# Tuning an antibody Fv against an IS200/IS605 family transposase

The target is an IS200/IS605 family transposase from Streptomyces, possibly just one domain of it: MAPSRPTGTPFELRVHLALTTRRRRLVLTSELLSLTEHTMREAARQLDAEVEEFHGHADHIHVTVSYPACVSVANLVKQLKGATARAIRRSRGTTENVWSMTYYAASAGAHSSAEFDQFVEHLAQPVNN

The starting antibody Fv is: VH: QVQLQESGPGLVKPSETLSLTCTVSGFPITRYLLHWVRQAPGKGLEWLGVIDLEADSDYNTPFTSRLTISVDTSKNQFSLKLSSVTAADTAVYYCAREKRNVIGHWGQGTLVTVSS VL: EIVLTQSPDFQSVTPKEKVTITCRASQSVDNYLHWYQQKPDQSPKLLIKHASQLVSGIPSRFSGSGSGTDFTLTINSLEAEDAATYYCQQNLDDPWTFGQGTKLEIK

Predicted starting complex, target first:
């Protein structure tokens, strides 16, 4: 059995992240979302973190990540955005930025926060539609 | 119904700033990407730039130092300013709306002539 | 920047004949290639999106094909109203670019 987190530690930090594509462009195909999830899980593991949930859409993703106390949220997000952006650019053969400069993060316990869920519903409103 | 209408002076002197406004109706301006495209007489279409939902803009490479695209959501307008114009900037200027990654609605276009 | 080269630049054609216009990209644009029609003194009008998807309201005599670097717009039975200039346009990567245009005239 491969647990979703390393066992034996009672101290877990969790963050809910939402990333949007630059200009909310409808870039993320099913194939690119699969690549993004795979890449993000690999990058998280290199930081001793784990992606617990991944939800993808054409112009945004939202994820839940557990991570060790020695990793800052800022560094976690920087590494996850960087790795996934490089993979997406390579797959598309493009040079433009993939993600918006801003991201949304909310700390969480075992359950999502109402504030984060509300923000995710805002992202689901049609844009560029 | 979706409409875009360009307006501004038809004649601009060399070295001055070309300033155009696009007034939109039939859609919320804050929910779409908006473009400027121009066409010199007898020539092809040239993409100038785009402004996004957060009022951030991107410009075609030759124009990065001279072009500003901005939006005024209270007036349902977005605008173009092109500084230091020359005769090479004489063109029909179109505003356009991107929907689902494709430009599908265009303004009527307005001719701007750069002449002394 | 991705350069689009159309062929031919100009074509004089007889009504009811088949017309083929090509667009070649300097690098792959996958299916991010769109076709526009522009009649004299009018704004461009979208005909085909994503290489082959006919836009609602456009006559079925128009079709598009291709992917990657080589694309074709076809008019199966030319009508007099099809006299216009046709442009391909890519938006895989910024800046967005257009082909130089293909002008069709009626003989």

The starting design meets three stretches of the target: an arginine-rich loop beginning at R22, the segment from helical R92 to E96, and the C-terminal tail, P126 to N129. Numbering is sequential along each chain. All structures and outcomes here are computed predictions, untested by experiment. Each step mutates the baseline, the best design so far.

## Step 1: heavy-chain E to A at position 98, light-chain D to S at position 94

Heavy-chain E98 forms a salt bridge with target R25 and a hydrogen bond with N128, while light-chain D94 sits near the like-charged target E96. In the model, these mutations render the binder far less sticky. No reliable pose emerges. Losing the salt bridge probably outweighs any relief of repulsion.

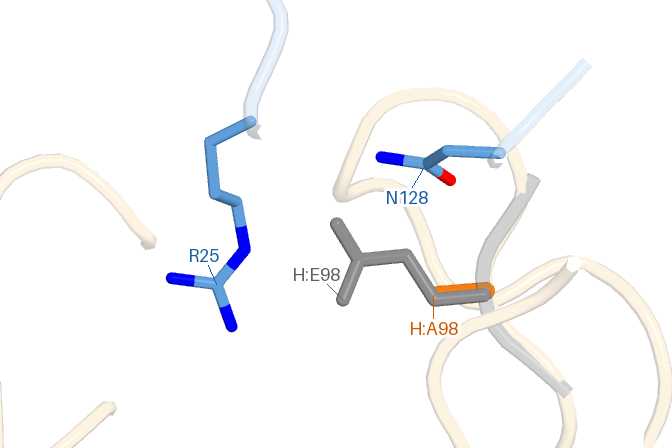
Heavy-chain E (gray) to A (orange) at position 98, overlaid on the baseline pose, with target R25 and N128 (blue). Only one of the repeated predictions is pictured each time, with dashes for its possible hydrogen bonds; the description keeps to bonds found in a majority of the models.

## Step 2: heavy-chain D to K at position 58 and K to Y at position 99

Heavy-chain D58 pairs with target R22 and R23, and heavy-chain K99 rests against target N129. In the computed complex, this variant binds less favorably than the baseline. Its placement is uncertain, but a lysine facing two arginines plausibly turns attraction into repulsion.

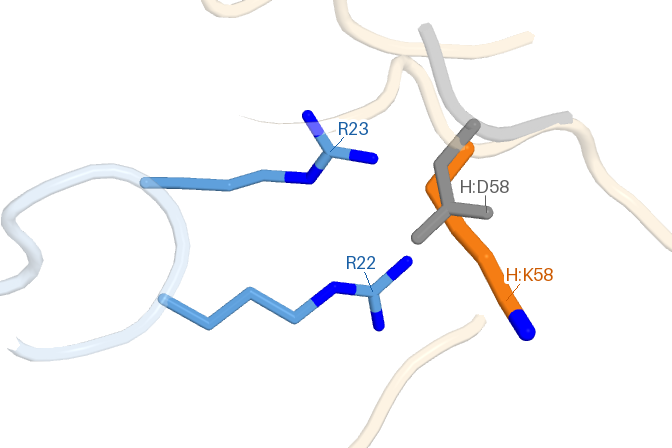
Heavy-chain D to K at position 58, overlaid on the baseline pose, with target R22 and R23.

## Step 3: heavy-chain L to E at position 53, light-chain L to E at position 92

These leucines touch target V127 and T94, respectively. Relative to the baseline, predicted binding deteriorates sharply, with no dependable pose. Carboxylates are costly to shield from water, so they may suit neither contact, however basic the nearby loop.

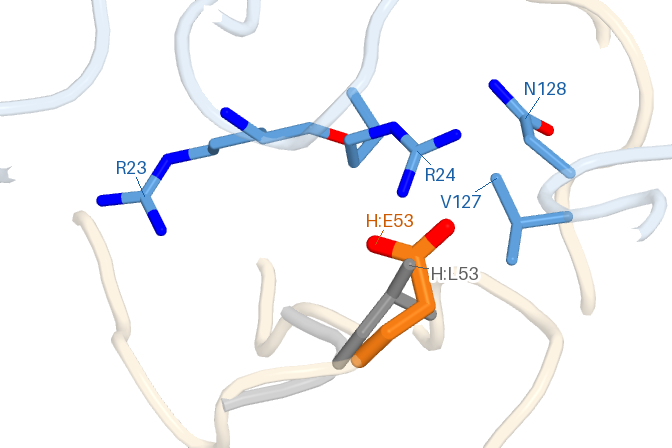
Heavy-chain L to E at position 53, overlaid on the baseline pose, with target R23, R24, V127 and N128.

## Step 4: heavy-chain S to P at position 57 and R to Q at position 100

Heavy-chain S57 grazes target R23. Heavy-chain R100 lies against target L26 and hydrogen-bonds to N128 and N129. Swapped into the baseline, the pair severely impairs modelled binding and leaves the pose unresolved. Proline could distort the loop carrying heavy-chain D56 and D58, and glutamine lacks arginine's reach.

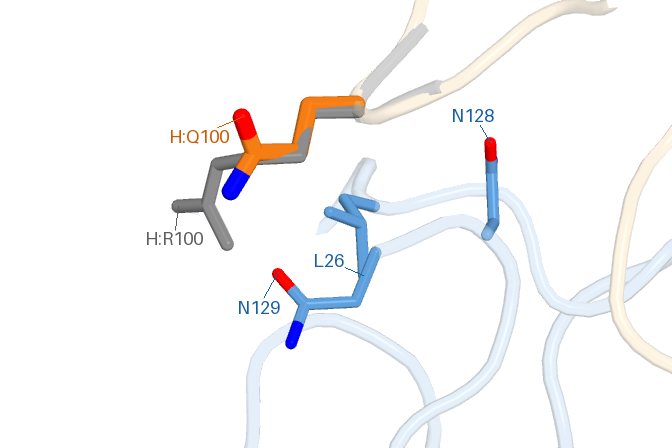
Heavy-chain R to Q at position 100, overlaid on the baseline pose, with target L26, N128 and N129.

## Step 5: heavy-chain K to G at position 99, light-chain D to I at position 93

Heavy-chain K99 contacts target N129, while light-chain D93 touches target T94 and hydrogen-bonds to T95, close to E96. Versus the baseline, the variant is predicted to bind far worse. Its contacts cannot be assigned. Glycine may loosen CDR-H3, or the branched isoleucine may fit poorly.

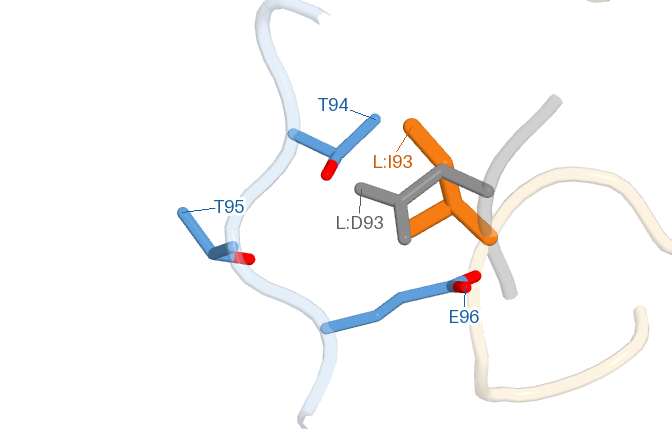
Light-chain D to I at position 93, with target T94, T95 and E96.

## Step 6: heavy-chain N to L at position 101, light-chain Y to F at position 32

Heavy-chain N101 hydrogen-bonds to target N128 and the L26 backbone, and light-chain Y32 brushes target R92. The mutations make the modelled binder much less sticky, without a convincing pose. I suspect the leucine, whose side chain cannot make asparagine's hydrogen bonds, though neither mutation is tested alone.

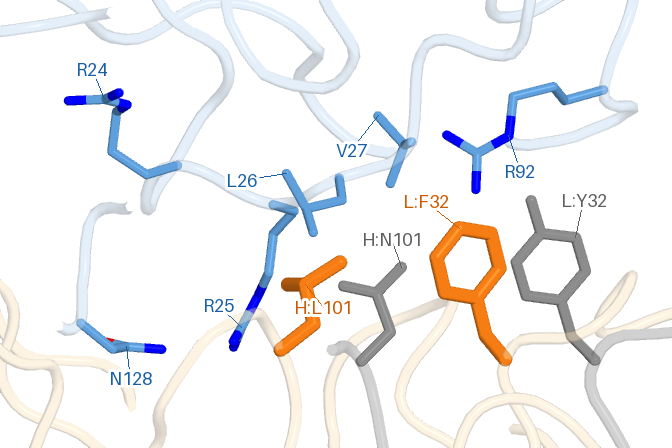
Heavy-chain N to L at position 101 and light-chain Y to F at position 32, with target R24 to V27, R92 and N128.

## Step 7: heavy-chain Y to K at position 32 and V to W at position 50

Both residues make only glancing contact, Y32 with target N128 and N129, V50 with target R23 and R25. As modelled, the variant binds far less favorably and has no settled placement. Tryptophan may crowd the arginines, while lysine adds positive charge near a basic site.

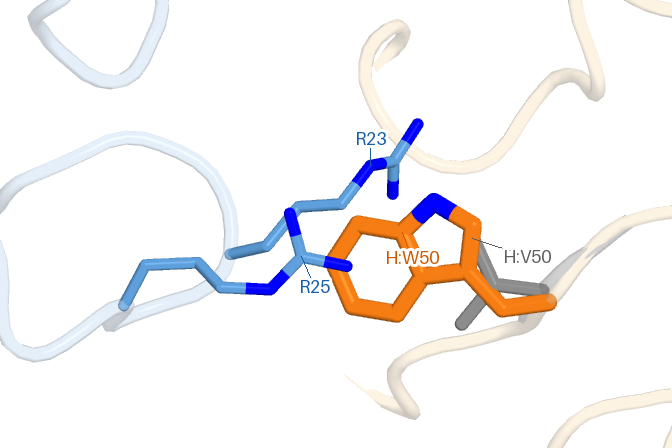
Heavy-chain V to W at position 50, overlaid on the baseline pose, with target R23 and R25.

## Step 8: heavy-chain D to E at position 58 and R to S at position 100

Heavy-chain D58 bridges target R22 and R23, and heavy-chain R100 spans target L26 and the tail. Expected binding deteriorates greatly against the baseline, and the pose is unclear. Removing R100, as in step 4, is one plausible cause. The longer glutamate could also misplace its charge.

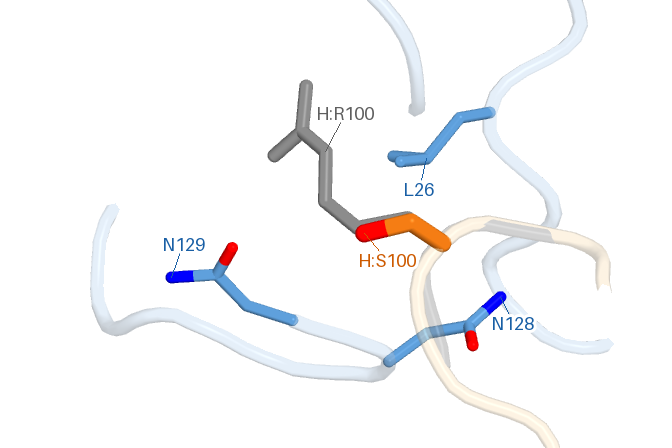
Heavy-chain R to S at position 100, overlaid on the baseline pose, with target L26, N128 and N129.

## Step 9: heavy-chain R to S at position 31 and L to Y at position 33

Heavy-chain R31 hydrogen-bonds to the target backbone at P126 and N128, and heavy-chain L33 nestles against target R23 and R25. Introduced into the baseline, these mutations strongly impair predicted binding. No trustworthy pose results. Tyrosine may be too large beside the arginines, and serine may hold the tail less well.

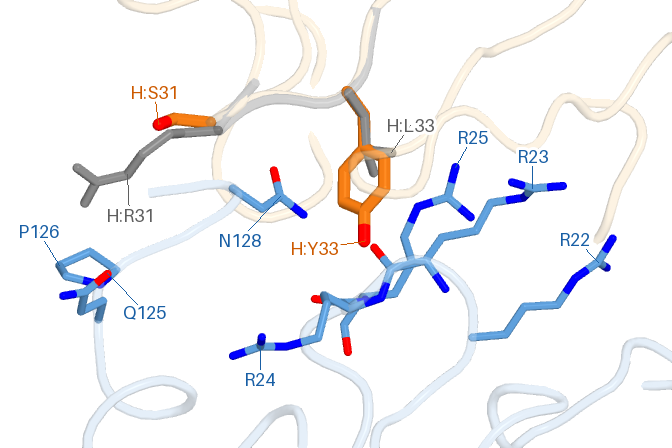
Heavy-chain L to Y at position 33 and R to S at position 31, overlaid on the baseline pose, with target R22 to R25, Q125, P126 and N128.

## Step 10: light-chain Y to N at position 32 and D to F at position 93

Light-chain Y32 skims target R92. Light-chain D93 touches target T94 and hydrogen-bonds to T95, with its charge near E96. Versus the baseline, this variant is predicted to bind far better, and it becomes the new baseline.

The pose shifts. Light-chain F93 lies against target R92 and T94, light-chain N32 just reaches target L26, and light-chain L92 gains contact with target V27. Heavy-chain N101 picks up hydrogen bonds to target R25 and the R24 backbone. In exchange, heavy-chain R31 loses its backbone bond to target N128, heavy-chain L53 leaves target V127, and heavy-chain D56 loses its salt bridge to target R23.

Phenylalanine likely removes a repulsion and offers a flat face to the arginine, while the smaller asparagine may permit the shift. The credit belongs to the pair.

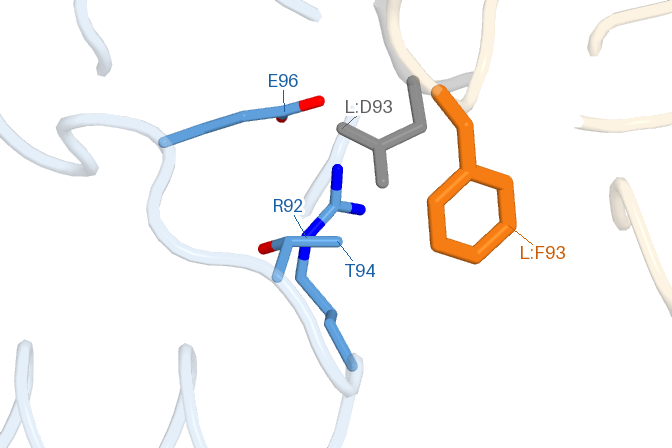
Light-chain D to F at position 93, the old binder overlaid on the new pose, with target R92, T94 and E96.

## Step 11: heavy-chain D to N at position 56 and D to Y at position 58

Heavy-chain D56 hydrogen-bonds through its backbone to target R23, and heavy-chain D58 forms salt bridges with target R22 and R23. In the prediction, the pair renders the binder far less sticky, with no clear pose. Removing two negative charges probably leaves these arginines short of partners.

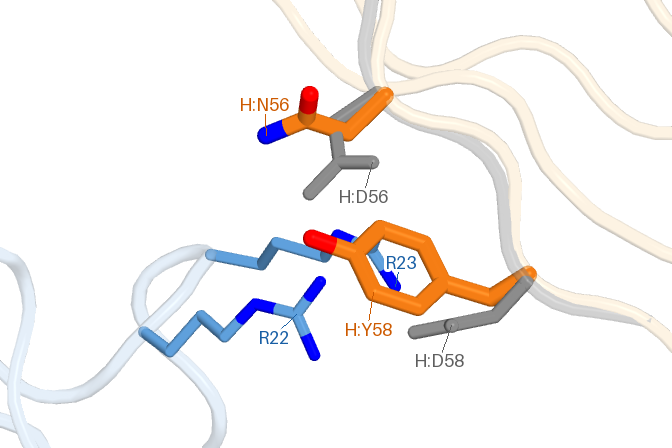
Heavy-chain D to Y at position 58 and D to N at position 56, overlaid on the baseline pose, with target R22 and R23.

## Step 12: heavy-chain H to Y at position 35, light-chain N to I at position 32

Heavy-chain H35 lightly touches target R25, as light-chain N32 does target L26. The computed variant binds far less favorably than the baseline and cannot be placed reliably. Such faint contacts explain little, though tyrosine might crowd R25 and isoleucine removes a polar group.

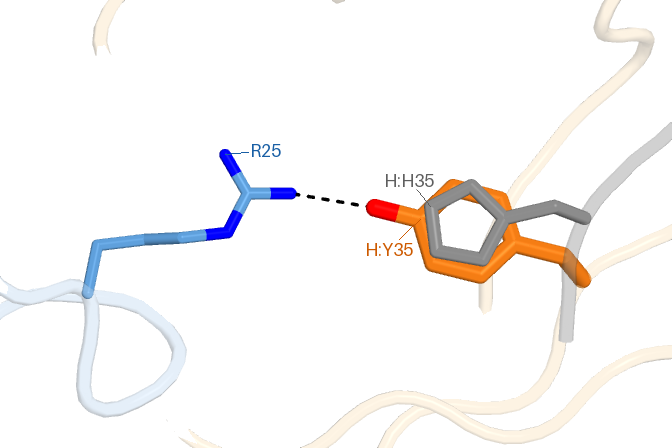
Heavy-chain H to Y at position 35, with target R25.

## Step 13: heavy-chain S to K at position 57, light-chain D to H at position 30

Heavy-chain S57 grazes target R23, and light-chain D30 rests on target T29. Predicted binding remains about the same, so the baseline stays.

Both new residues keep those contacts. Light-chain N32 gains a hydrogen bond to the target L26 backbone, while heavy-chain D56 loses its bond to target R23 and light-chain D94 loses its bond and packing with target E96. These changes may offset each other, or simply matter little.

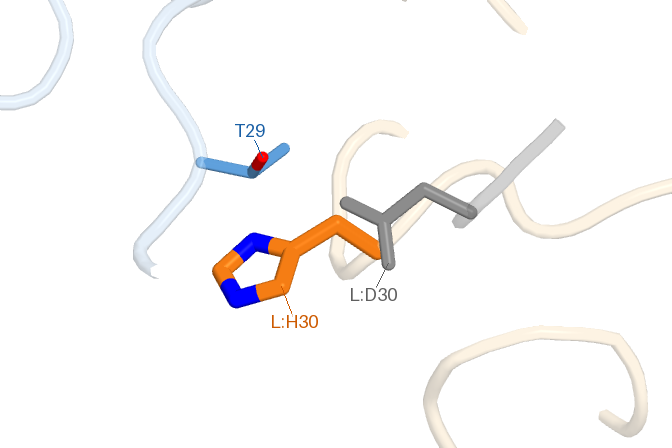
Light-chain D to H at position 30, with target T29.

## Step 14: heavy-chain L to I at position 33, light-chain L to Q at position 92

Heavy-chain L33 contacts target R23. Light-chain L92 touches target V27 and hydrogen-bonds through its backbone to target R92. Swapped into the baseline, the mutations boost predicted binding, and both are carried forward.

The replacements preserve those contacts, and light-chain N32 gains a hydrogen bond to the target L26 backbone. That bond also appears in step 13 without a net gain, so a subtly better fit may contribute.

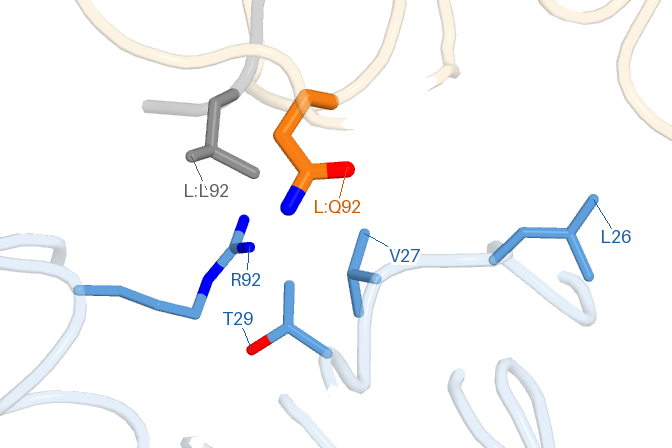
Light-chain L to Q at position 92, with target L26, V27, T29 and R92.

## Step 15: heavy-chain R to Y at position 31 and K to L at position 99

Neither residue now touches the target consistently. Versus the baseline, the variant is expected to bind worse. The replacements make no lasting contact either, so contacts do not explain the loss. An effect on loop shape is possible.

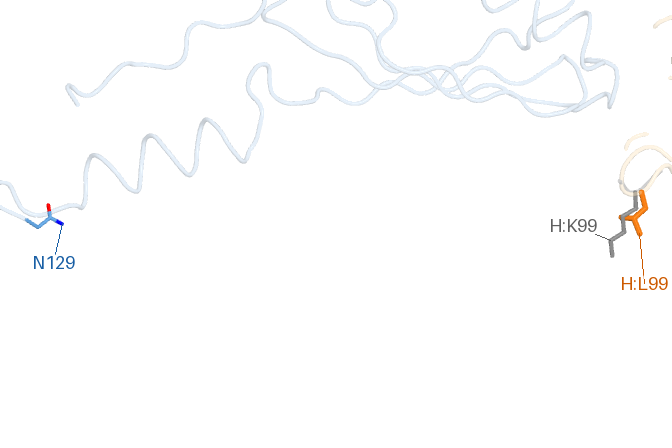
Heavy-chain K to L at position 99, with target N129.

## Step 16: heavy-chain R to Y at position 31, light-chain D to Y at position 30

Heavy-chain R31 has no stable target partner, and light-chain D30 lies against target T29. In the model, the two tyrosines make the binder less sticky.

Light-chain Y30 keeps the T29 contact, heavy-chain N101 gains packing with target R25, and light-chain D94 loses its bond and packing with target E96. Step 13 tolerates that loss, so suspicion falls on heavy-chain Y31, shared with step 15, although it again makes no steady contact.

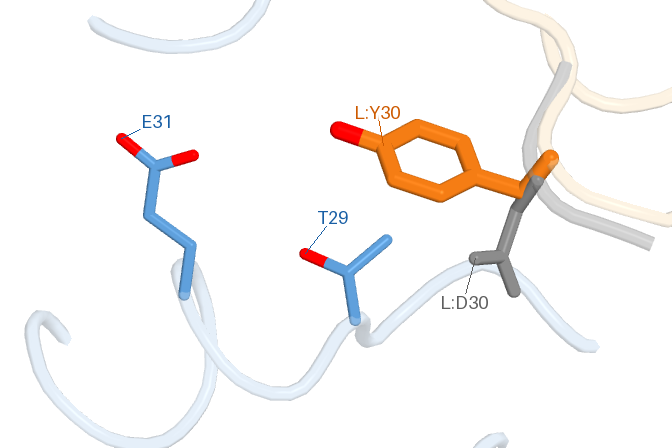
Light-chain D to Y at position 30, with target T29 and E31.

## Step 17: light-chain Q to L at position 92 and F to Y at position 93

Light-chain Q92 contacts target V27 and R92, and light-chain F93 covers target R92 and T94. In the modelled complex, the variant binds about as favorably as the baseline, which is retained.

Both replacements keep these contacts, and leucine also reaches target T29, while light-chain N32 loses its bond to target L26. Either aromatic ring seems acceptable. Restoring leucine without penalty hints that heavy-chain I33 matters in step 14, unless tyrosine compensates here.

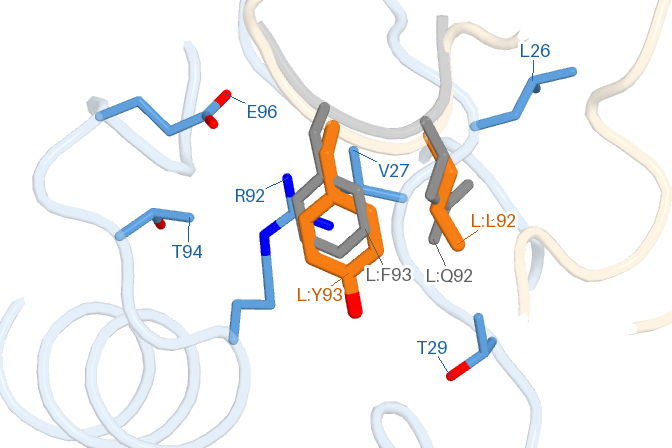
Light-chain Q to L at position 92 and F to Y at position 93, with target L26, V27, T29, R92, T94 and E96.

## The final design and what the target wants

The best design comes from step 14: VH: QVQLQESGPGLVKPSETLSLTCTVSGFPITRYILHWVRQAPGKGLEWLGVIDLEADSDYNTPFTSRLTISVDTSKNQFSLKLSSVTAADTAVYYCAREKRNVIGHWGQGTLVTVSS VL: EIVLTQSPDFQSVTPKEKVTITCRASQSVDNNLHWYQQKPDQSPKLLIKHASQLVSGIPSRFSGSGSGTDFTLTINSLEAEDAATYYCQQNQFDPWTFGQGTKLEIK

It carries heavy-chain I33 and light-chain N32, Q92 and F93. Its interface is confidently modelled, and its predicted binding is far better than at the start.

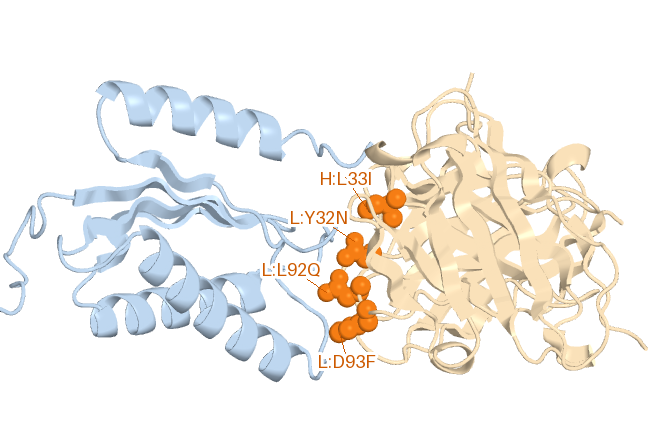
The final complex, target pale blue and binder pale orange, with mutated side chains as orange spheres.

The predictions favor acids facing the arginine loop: heavy-chain D52, D56 and D58 for target R22 and R23, and heavy-chain E98 for target R25. Aliphatic heavy-chain I33 and aromatic light-chain W96 lie against target R23 and R25, respectively. Small amides at heavy-chain 101 and light-chain 32 hydrogen-bond to the loop's backbone. Over target R92 and T94, the models favor phenylalanine or tyrosine at light-chain 93, with glutamine or leucine at light-chain 92 meeting target V27.

They disfavor removing the heavy-chain acids, adding bulky rings at heavy-chain 33, 35 or 50, and replacing heavy-chain R31, K99 or R100. Because every step pairs two mutations, these preferences for single positions remain inferences.